Scientist: The target is an MPN domain-containing protein from Sphingomonas: MTAALKERVSDRQSIHDWKTLADYLRCVIGHSTAEHFRVLYMDSGNKLIADETLAIGTYDSVEVFPREVLSKALLCGAAAIVLAHNHPSGNAEPSIADVRMTRRIMALAKELNIDVHDHIIVTRQGQSSLRTLGLMRP

The starting nanobody, numbered sequentially, is: QLQLVESGGGLVQAGGSLRLSCTASGSTYDMGWFRQGPGKEREFVAYIGREDGSTYYADSVKGRFTISRDNAKNTLYLQMNSLKSEDTAVYYCAAARSPDSIEDVWGKGTRVTVSS

Co-folded model of the target and the binder:
Amino acid sequence: MTAALKERVSDRQSIHDWKTLADYLRCVIGHSTAEHFRVLYMDSGNKLIADETLAIGTYDSVEVFPREVLSKALLCGAAAIVLAHNHPSGNAEPSIADVRMTRRIMALAKELNIDVHDHIIVTRQGQSSLRTLGLMRP
Amino acid sequence: QLQLVESGGGLVQAGGSLRLSCTASGSTYDMGWFRQGPGKEREFVAYIGREDGSTYYADSVKGRFTISRDNAKNTLYLQMNSLKSEDTAVYYCAAARSPDSIEDVWGKGTRVTVSS
Repeated sequence: MTAALKERVSDRQSIHDWKTLADYLRCVIGHSTAEHFRVLYMDSGNKLIADETLAIGTYDSVEVFPREVLSKALLCGAAAIVLAHNHPSGNAEPSIADVRMTRRIMALAKELNIDVHDHIIVTRQGQSSLRTLGLMRP
Repeated sequence: QLQLVESGGGLVQAGGSLRLSCTASGSTYDMGWFRQGPGKEREFVAYIGREDGSTYYADSVKGRFTISRDNAKNTLYLQMNSLKSEDTAVYYCAAARSPDSIEDVWGKGTRVTVSS
């Protein structure tokens, strides 16, 4: 299952299919008992060029450093990124800290001409999108 | 250790108003409100950014609720107008504690009951 989903994403398909992306993320981090912060790096055609777990924390926290997110984006030539993490609690609602961290990354990414497409939170049974919730407006 | 204390909850008739407060014991970053209704999961209500004052609201409360903060008093507010029975919940204040962690600090909550 996970390998088949990764192959669909890794064939550099357009990332406009958020259902497939959310399903992939749920498979890779949605069942973890610790928070994993993961970044998908994409080229200007929205094809996946790198997929990295940048931090692993505890049951209810993980440390995220925007400069590390964006340095990898620059090194791999990414034009856009998707942020993701899981909530081991099973509640897919974003925290205040999730929103703050997303806005910090967006501000730096804008200065570097890198798009932040979304921040997707996954759990065992569900997901949420900060973009869809209206929490990523400038 | 940072502590958040909510106040201002109570019983109110539908169509009425309440103002919730949350006092922080020290410096905070971005802050917001969540709520948990009877038999429901906790849900996002409103957010306010520390530096730019940007606000976001859940669709269910847009136009009725207003979040604000007073940095001199380390206090967050939620003005709730045109209250409905579905707004009945325990309301929680939350704050981003650290610039580098995606962990929130939470208050104990204050109960709001909207009678029809």

All structures and binding changes here are computer predictions, not laboratory measurements.

The binder's Y47 rests against target I96, V99 and R103. Is Y47G an upgrade or a downgrade?

Colleague: A predicted downgrade. Glycine makes no steady contact. Binder Y56 reaches target V99 but loses its hydrogen bond to R103, and the salt bridges from binder E51 and D52 disappear. The ring probably both covers a hydrophobic patch and steadies the target's arginines.

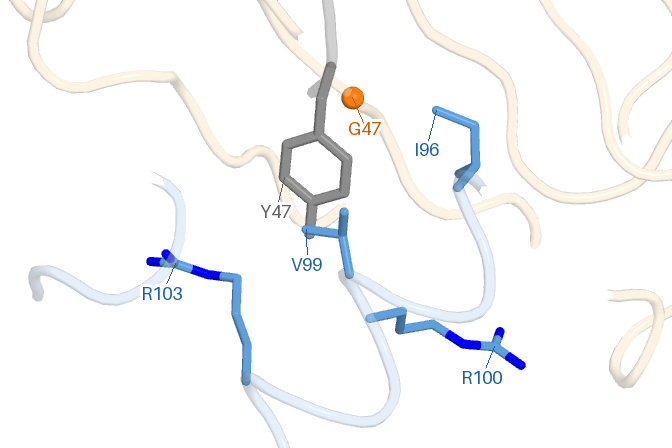
Y47G beside target I96, V99, R100 and R103, with the old side chain gray, the new residue orange and the target blue. Throughout, dashed lines are the polar contacts of just the one model drawn; the text goes by what most predictions agree on, which may be fewer bonds.

Scientist: Binder D52 forms a salt bridge with target R103. Would D52T be worth keeping?

Colleague: No, predicted binding declines. The mutant has no reliable docking position, plausibly because neutral threonine cannot replace the charge pairing.

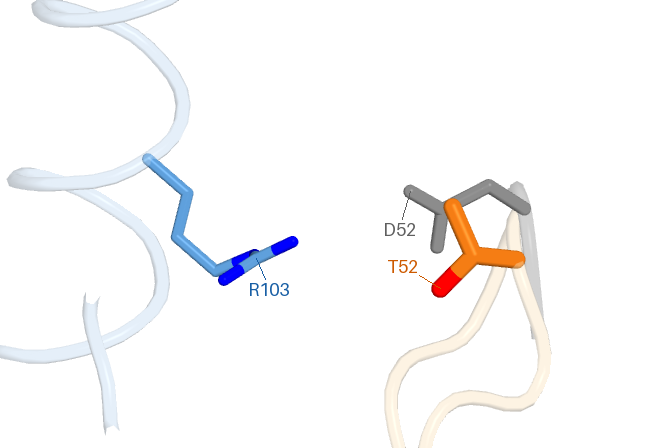
D52T beside target R103.

Scientist: Binder E103 touches target S61 and sits near the similarly charged D60. Is E103F tighter, looser or the same?

Colleague: Much looser in the prediction, with no convincing complex. The charge repulsion goes, but the bulky ring may not fit against this polar loop.

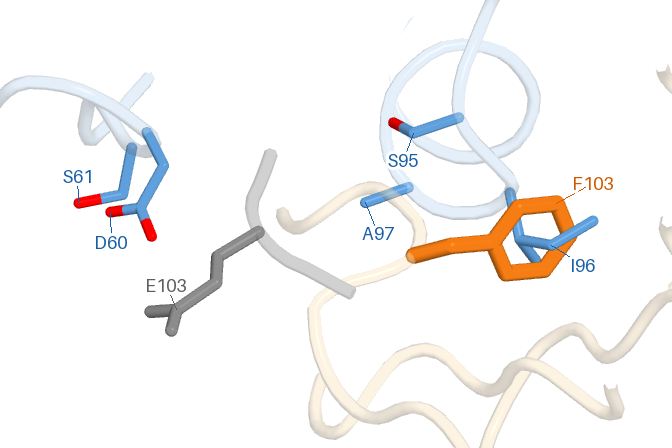
E103F laid onto the earlier pose, with target D60, S61 and S95 to A97.

Scientist: Binder G32 grazes target I96, while binder S101 skims target S61, V62, E63 and A97. Is G32P with S101T an upgrade or a downgrade?

Colleague: A large predicted downgrade, leaving the binding mode uncertain. Proline might distort the nanobody's strand, or threonine crowd the target loop, but their effects can't be separated.

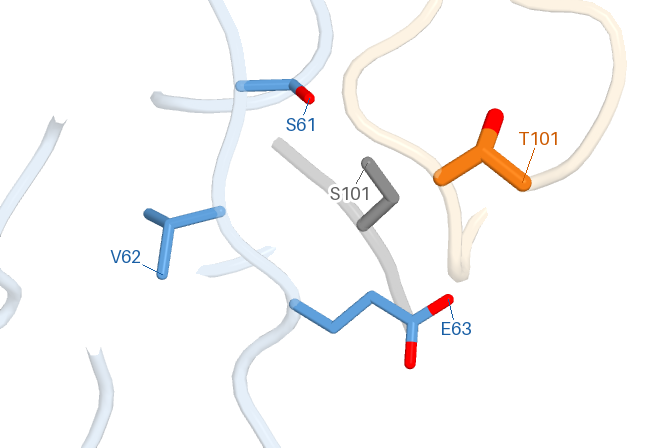
S101T beside target S61, V62 and E63.

Scientist: Back to binder E103, against target S61 and near D60. Would E103S be worth adopting?

Colleague: Yes, predicted binding improves, making this the incumbent. Serine still touches target S61. Binder P99 gains a backbone hydrogen bond to target R100 and binder I102 meets target V64, though binder E51 loses its salt bridge. Given the phenylalanine result, the benefit likely comes from removing the charge without adding bulk.

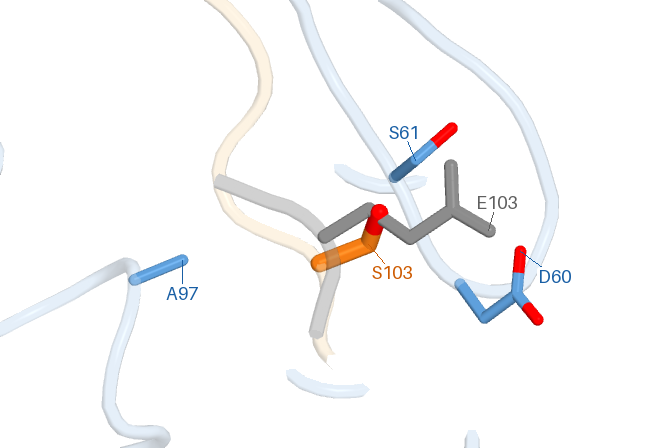
E103S beside target D60, S61 and A97.

Scientist: Binder A96 touches A97 on a target helix. What's the verdict on A96L?

Colleague: Tighter, as modelled, so it joins E103S in the incumbent. Leucine spans target I96, A97 and R100, and binder I102 picks up target E63. Burying more of the helix apparently outweighs losing binder P99's hydrogen bond to target R104 and binder D100's contacts with target V64 and F65.

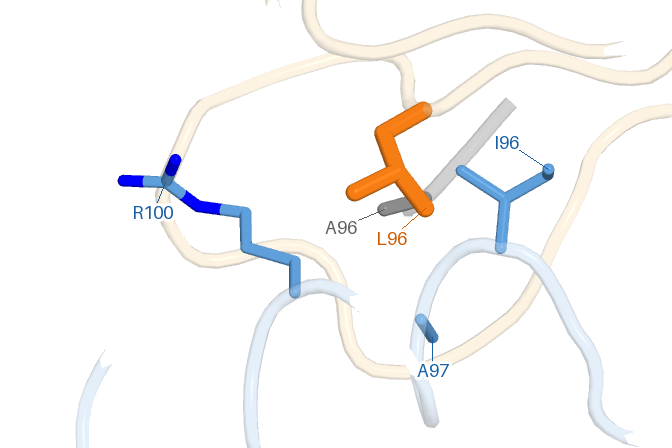
A96L beside target I96, A97 and R100.

Scientist: With that leucine against target I96, A97 and R100, is L96E a step up or down?

Colleague: A long step down in predicted binding, with no dependable pose. Although target R100 is nearby, burying a carboxylate on this largely nonpolar patch probably costs too much.

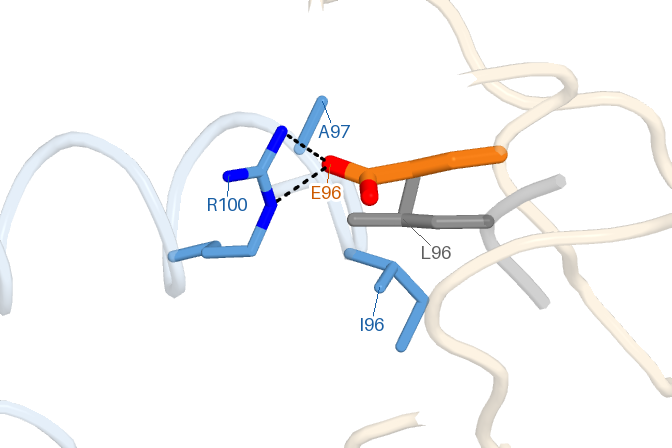
L96E beside target I96, A97 and R100.

Scientist: Binder D104 lies against target S95 and I96 and hydrogen-bonds to the backbone of I96 and A97. Is D104E worth keeping?

Colleague: No, binding is expected to weaken. Glutamate keeps the packing but loses the bond to target A97. Aspartate seems to have just the reach to cap the exposed backbone amides where the helix begins.

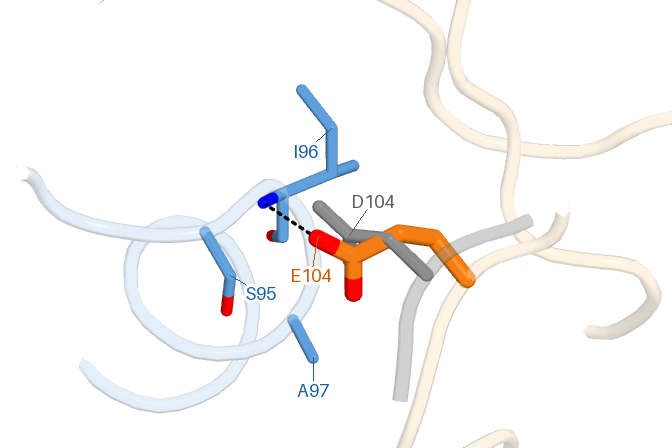
D104E beside target S95, I96 and A97.

Scientist: Binder Y29 leans on target R100. Is Y29F tighter, looser or the same?

Colleague: About the same by prediction, so the incumbent stays. Phenylalanine only brushes the arginine, suggesting that neither the hydroxyl nor close packing here contributes much.

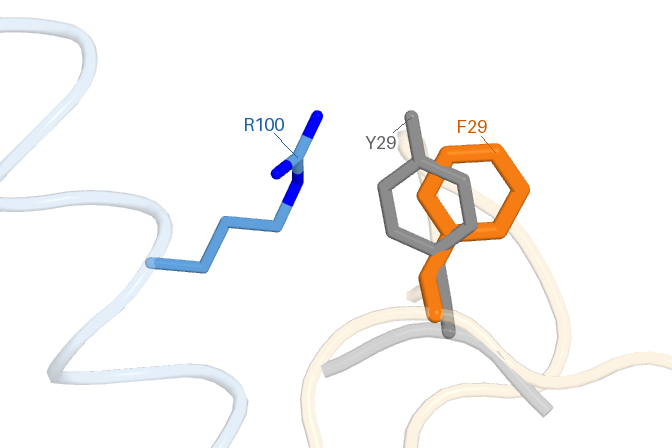
Y29F beside target R100.

Scientist: Binder S54 hydrogen-bonds to target R103, and binder D104 to the target backbone at I96 and A97. Is S54Q with D104T an upgrade or a downgrade?

Colleague: A computed downgrade. Glutamine touches target R103 without the hydrogen bond, and threonine loses target S95 and the bond to I96. Binder Y47 gains a bond to target R103, and binder Y56 reaches target V99. A weakened helix cap would fit, though either mutation could be responsible.

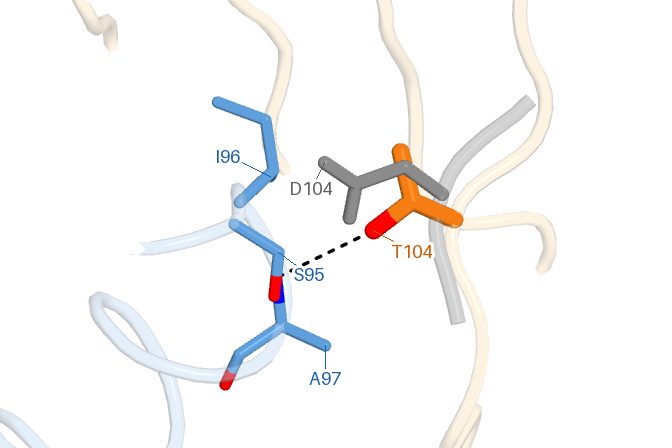
D104T beside target S95, I96 and A97.

Scientist: In the incumbent, binder I102 sits against target S61 and E63. Would I102T be worth adopting?

Colleague: Not especially; predicted binding barely changes, so isoleucine stays. Threonine touches target V62 and E63, suggesting that this loop doesn't require a large hydrophobic partner.

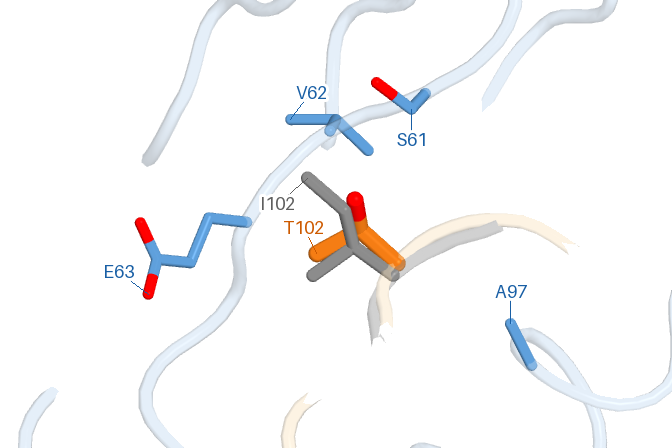
I102T beside target S61, V62, E63 and A97.

Scientist: Binder S54 still bonds to target R103, and binder I102 touches target S61 and E63. What's your verdict on S54A with I102P?

Colleague: Tighter in the prediction, and both enter the incumbent. Alanine only grazes target R103, proline keeps isoleucine's contacts, and binder Y56 gains target V99. Proline may stiffen the binder's loop in a useful shape, but neither mutation can be credited alone.

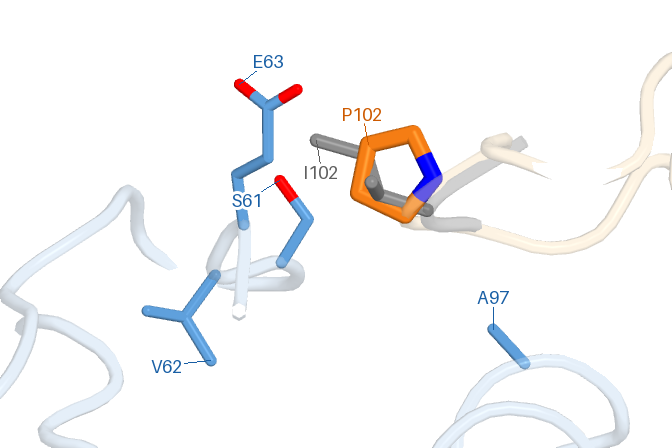
I102P beside target S61, V62, E63 and A97.

Scientist: Binder A54 skims target R103, while binder L96 covers target I96, A97 and R100. Is reverting both, with A54S and L96A, an upgrade or a downgrade?

Colleague: A large predicted downgrade. Serine regains its hydrogen bond, but alanine scarcely reaches target I96, and binder Y56 loses target V99. Lost leucine packing is the likelier cause given the earlier A96L result, although this pair doesn't isolate it.

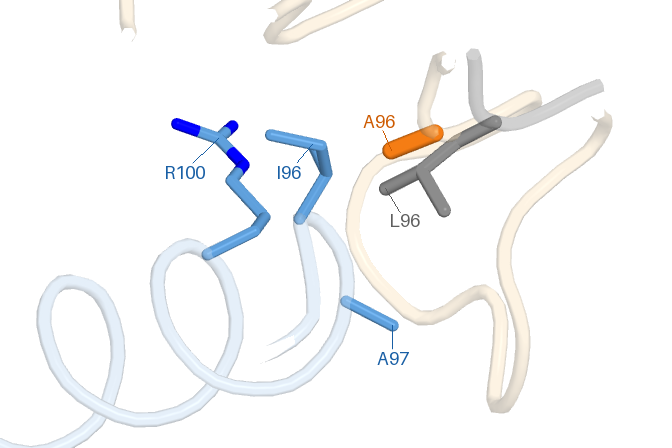
L96A beside target I96, A97 and R100.

Scientist: Binder D30 lies against target R100 and forms a salt bridge with it. Would D30S be worth keeping?

Colleague: No, predicted binding falls sharply. Serine makes only glancing contact with target I96 and R100. Binder Y47 also loses target R103, and binder Y56 loses target V99. The salt bridge may hold this whole face against the helix.

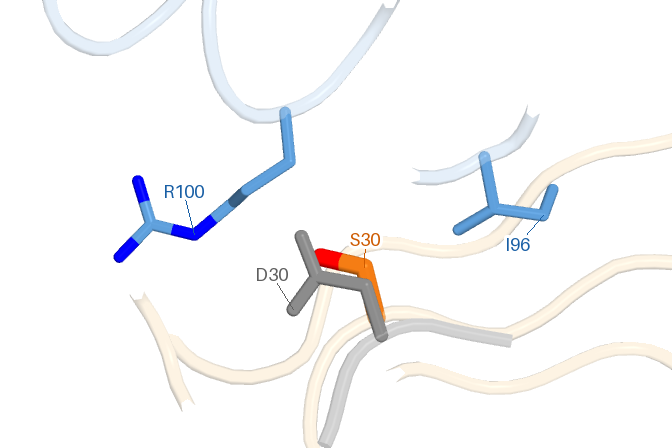
D30S beside target I96 and R100.

Scientist: Binder A94 grazes target I96, and binder P99's backbone hydrogen-bonds to target R100. Is A94M with P99Q tighter, looser or the same?

Colleague: Much looser, as modelled. Methionine adds no real packing, glutamine only brushes target R100 and R104, and binder Y56 slips off target V99. Losing proline's rigidity and backbone bond could explain it, as could crowding by methionine.

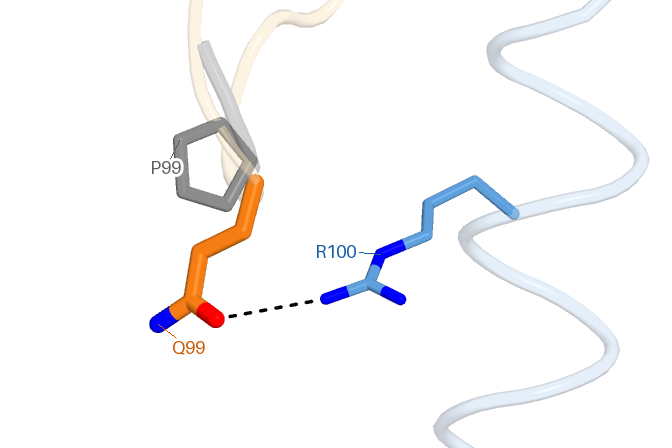
P99Q beside target R100.

Scientist: Binder T28 has no stable contact with the target. Is T28V an upgrade or a downgrade?

Colleague: Neither; it's predicted to be a sideways move, and the incumbent stands. Valine makes no lasting contact either, which probably explains the indifference.

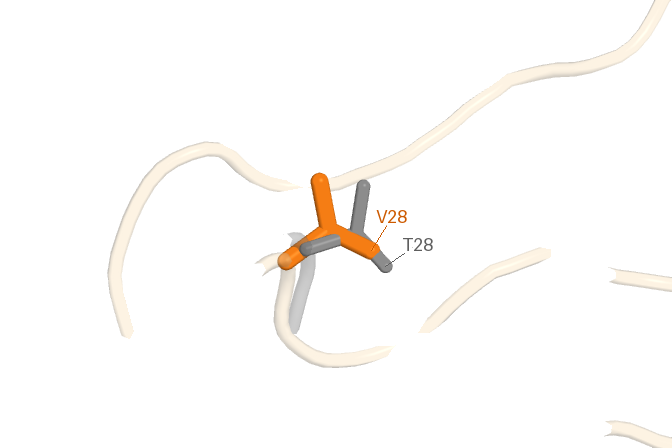
T28V, with no target residue close enough to draw.

Scientist: Binder Y47 covers target I96, V99 and R103, and binder D104 grips target S95 to A97. Would Y47I with D104G be worth adopting?

Colleague: No, computed binding drops steeply, and the mutant finds no trustworthy pose. It removes both the aromatic ring and the apparent helix cap, so each loss may contribute.

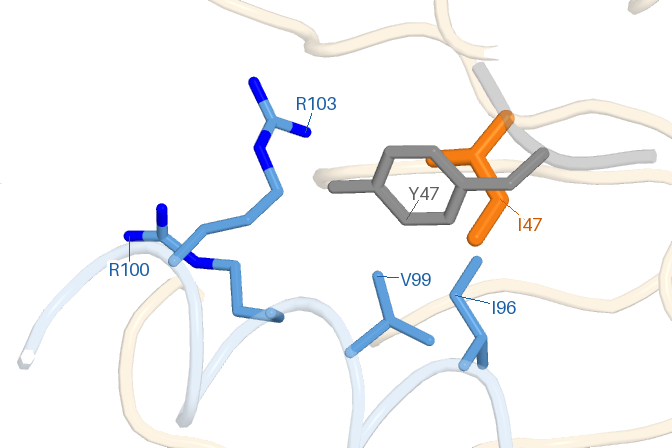
Y47I beside target I96, V99, R100 and R103.

Scientist: Binder D30 pairs with target R100, and binder D104 bonds to the backbone of target I96 and A97. What's the verdict on D30N with D104L?

Colleague: Far looser by prediction, with no clear placement on the target. Asparagine lacks the charge for a salt bridge and leucine's side chain cannot hydrogen-bond. Both plausibly matter, in unknown proportions.

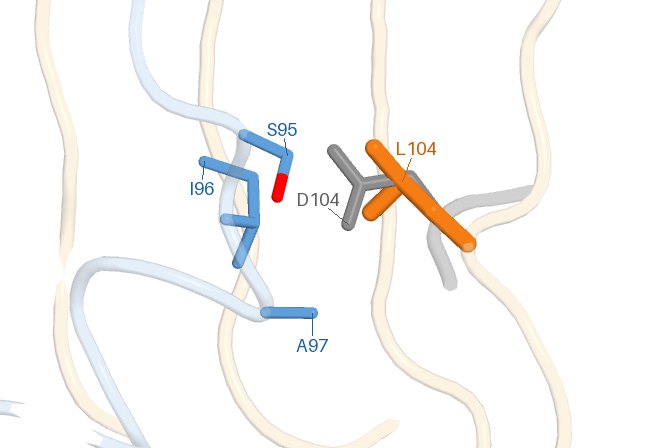
D104L laid onto the earlier pose, with target S95, I96 and A97.

Scientist: Which design comes out best overall?

Colleague: The incumbent carrying S54A, A96L, I102P and E103S. It has a confidently modelled interface and is predicted to bind far better than the starting nanobody: QLQLVESGGGLVQAGGSLRLSCTASGSTYDMGWFRQGPGKEREFVAYIGREDGATYYADSVKGRFTISRDNAKNTLYLQMNSLKSEDTAVYYCAALRSPDSPSDVWGKGTRVTVSS

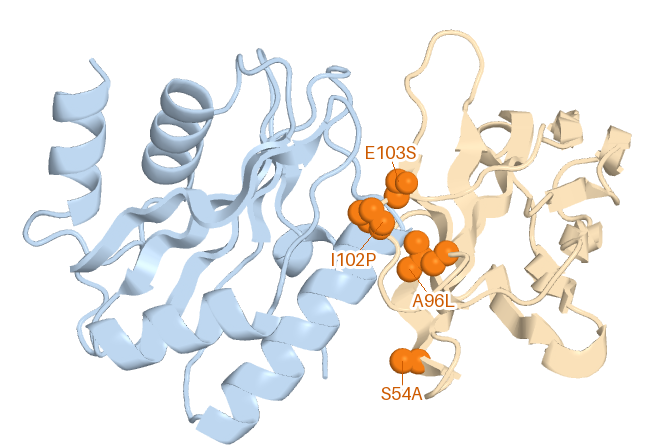
The final complex, with the target pale blue, the binder pale orange and the side chains that differ from the start as orange spheres.

Scientist: So what does this target want from a binder?

Colleague: The predictions favor hydrophobic cover for the target helix around I96, A97 and V99, supplied by leucine at binder position 96 and tyrosines at 47 and 56. Around that patch they favor well-placed aspartates: binder D30 for target R100, binder D52 for target R103, and binder D104 for the backbone where the helix starts.

Facing the target's acidic loop from D60 to E63, they prefer a small, neutral side chain at binder position 103. Binder position 102 is more tolerant, with proline favored in combination with alanine at 54.

On the binder, they argue against stripping the ring from 47, putting an acid at 96, placing an acid or a bulky ring at 103, neutralizing 30 or 52, and lengthening the aspartate at 104 by even one carbon.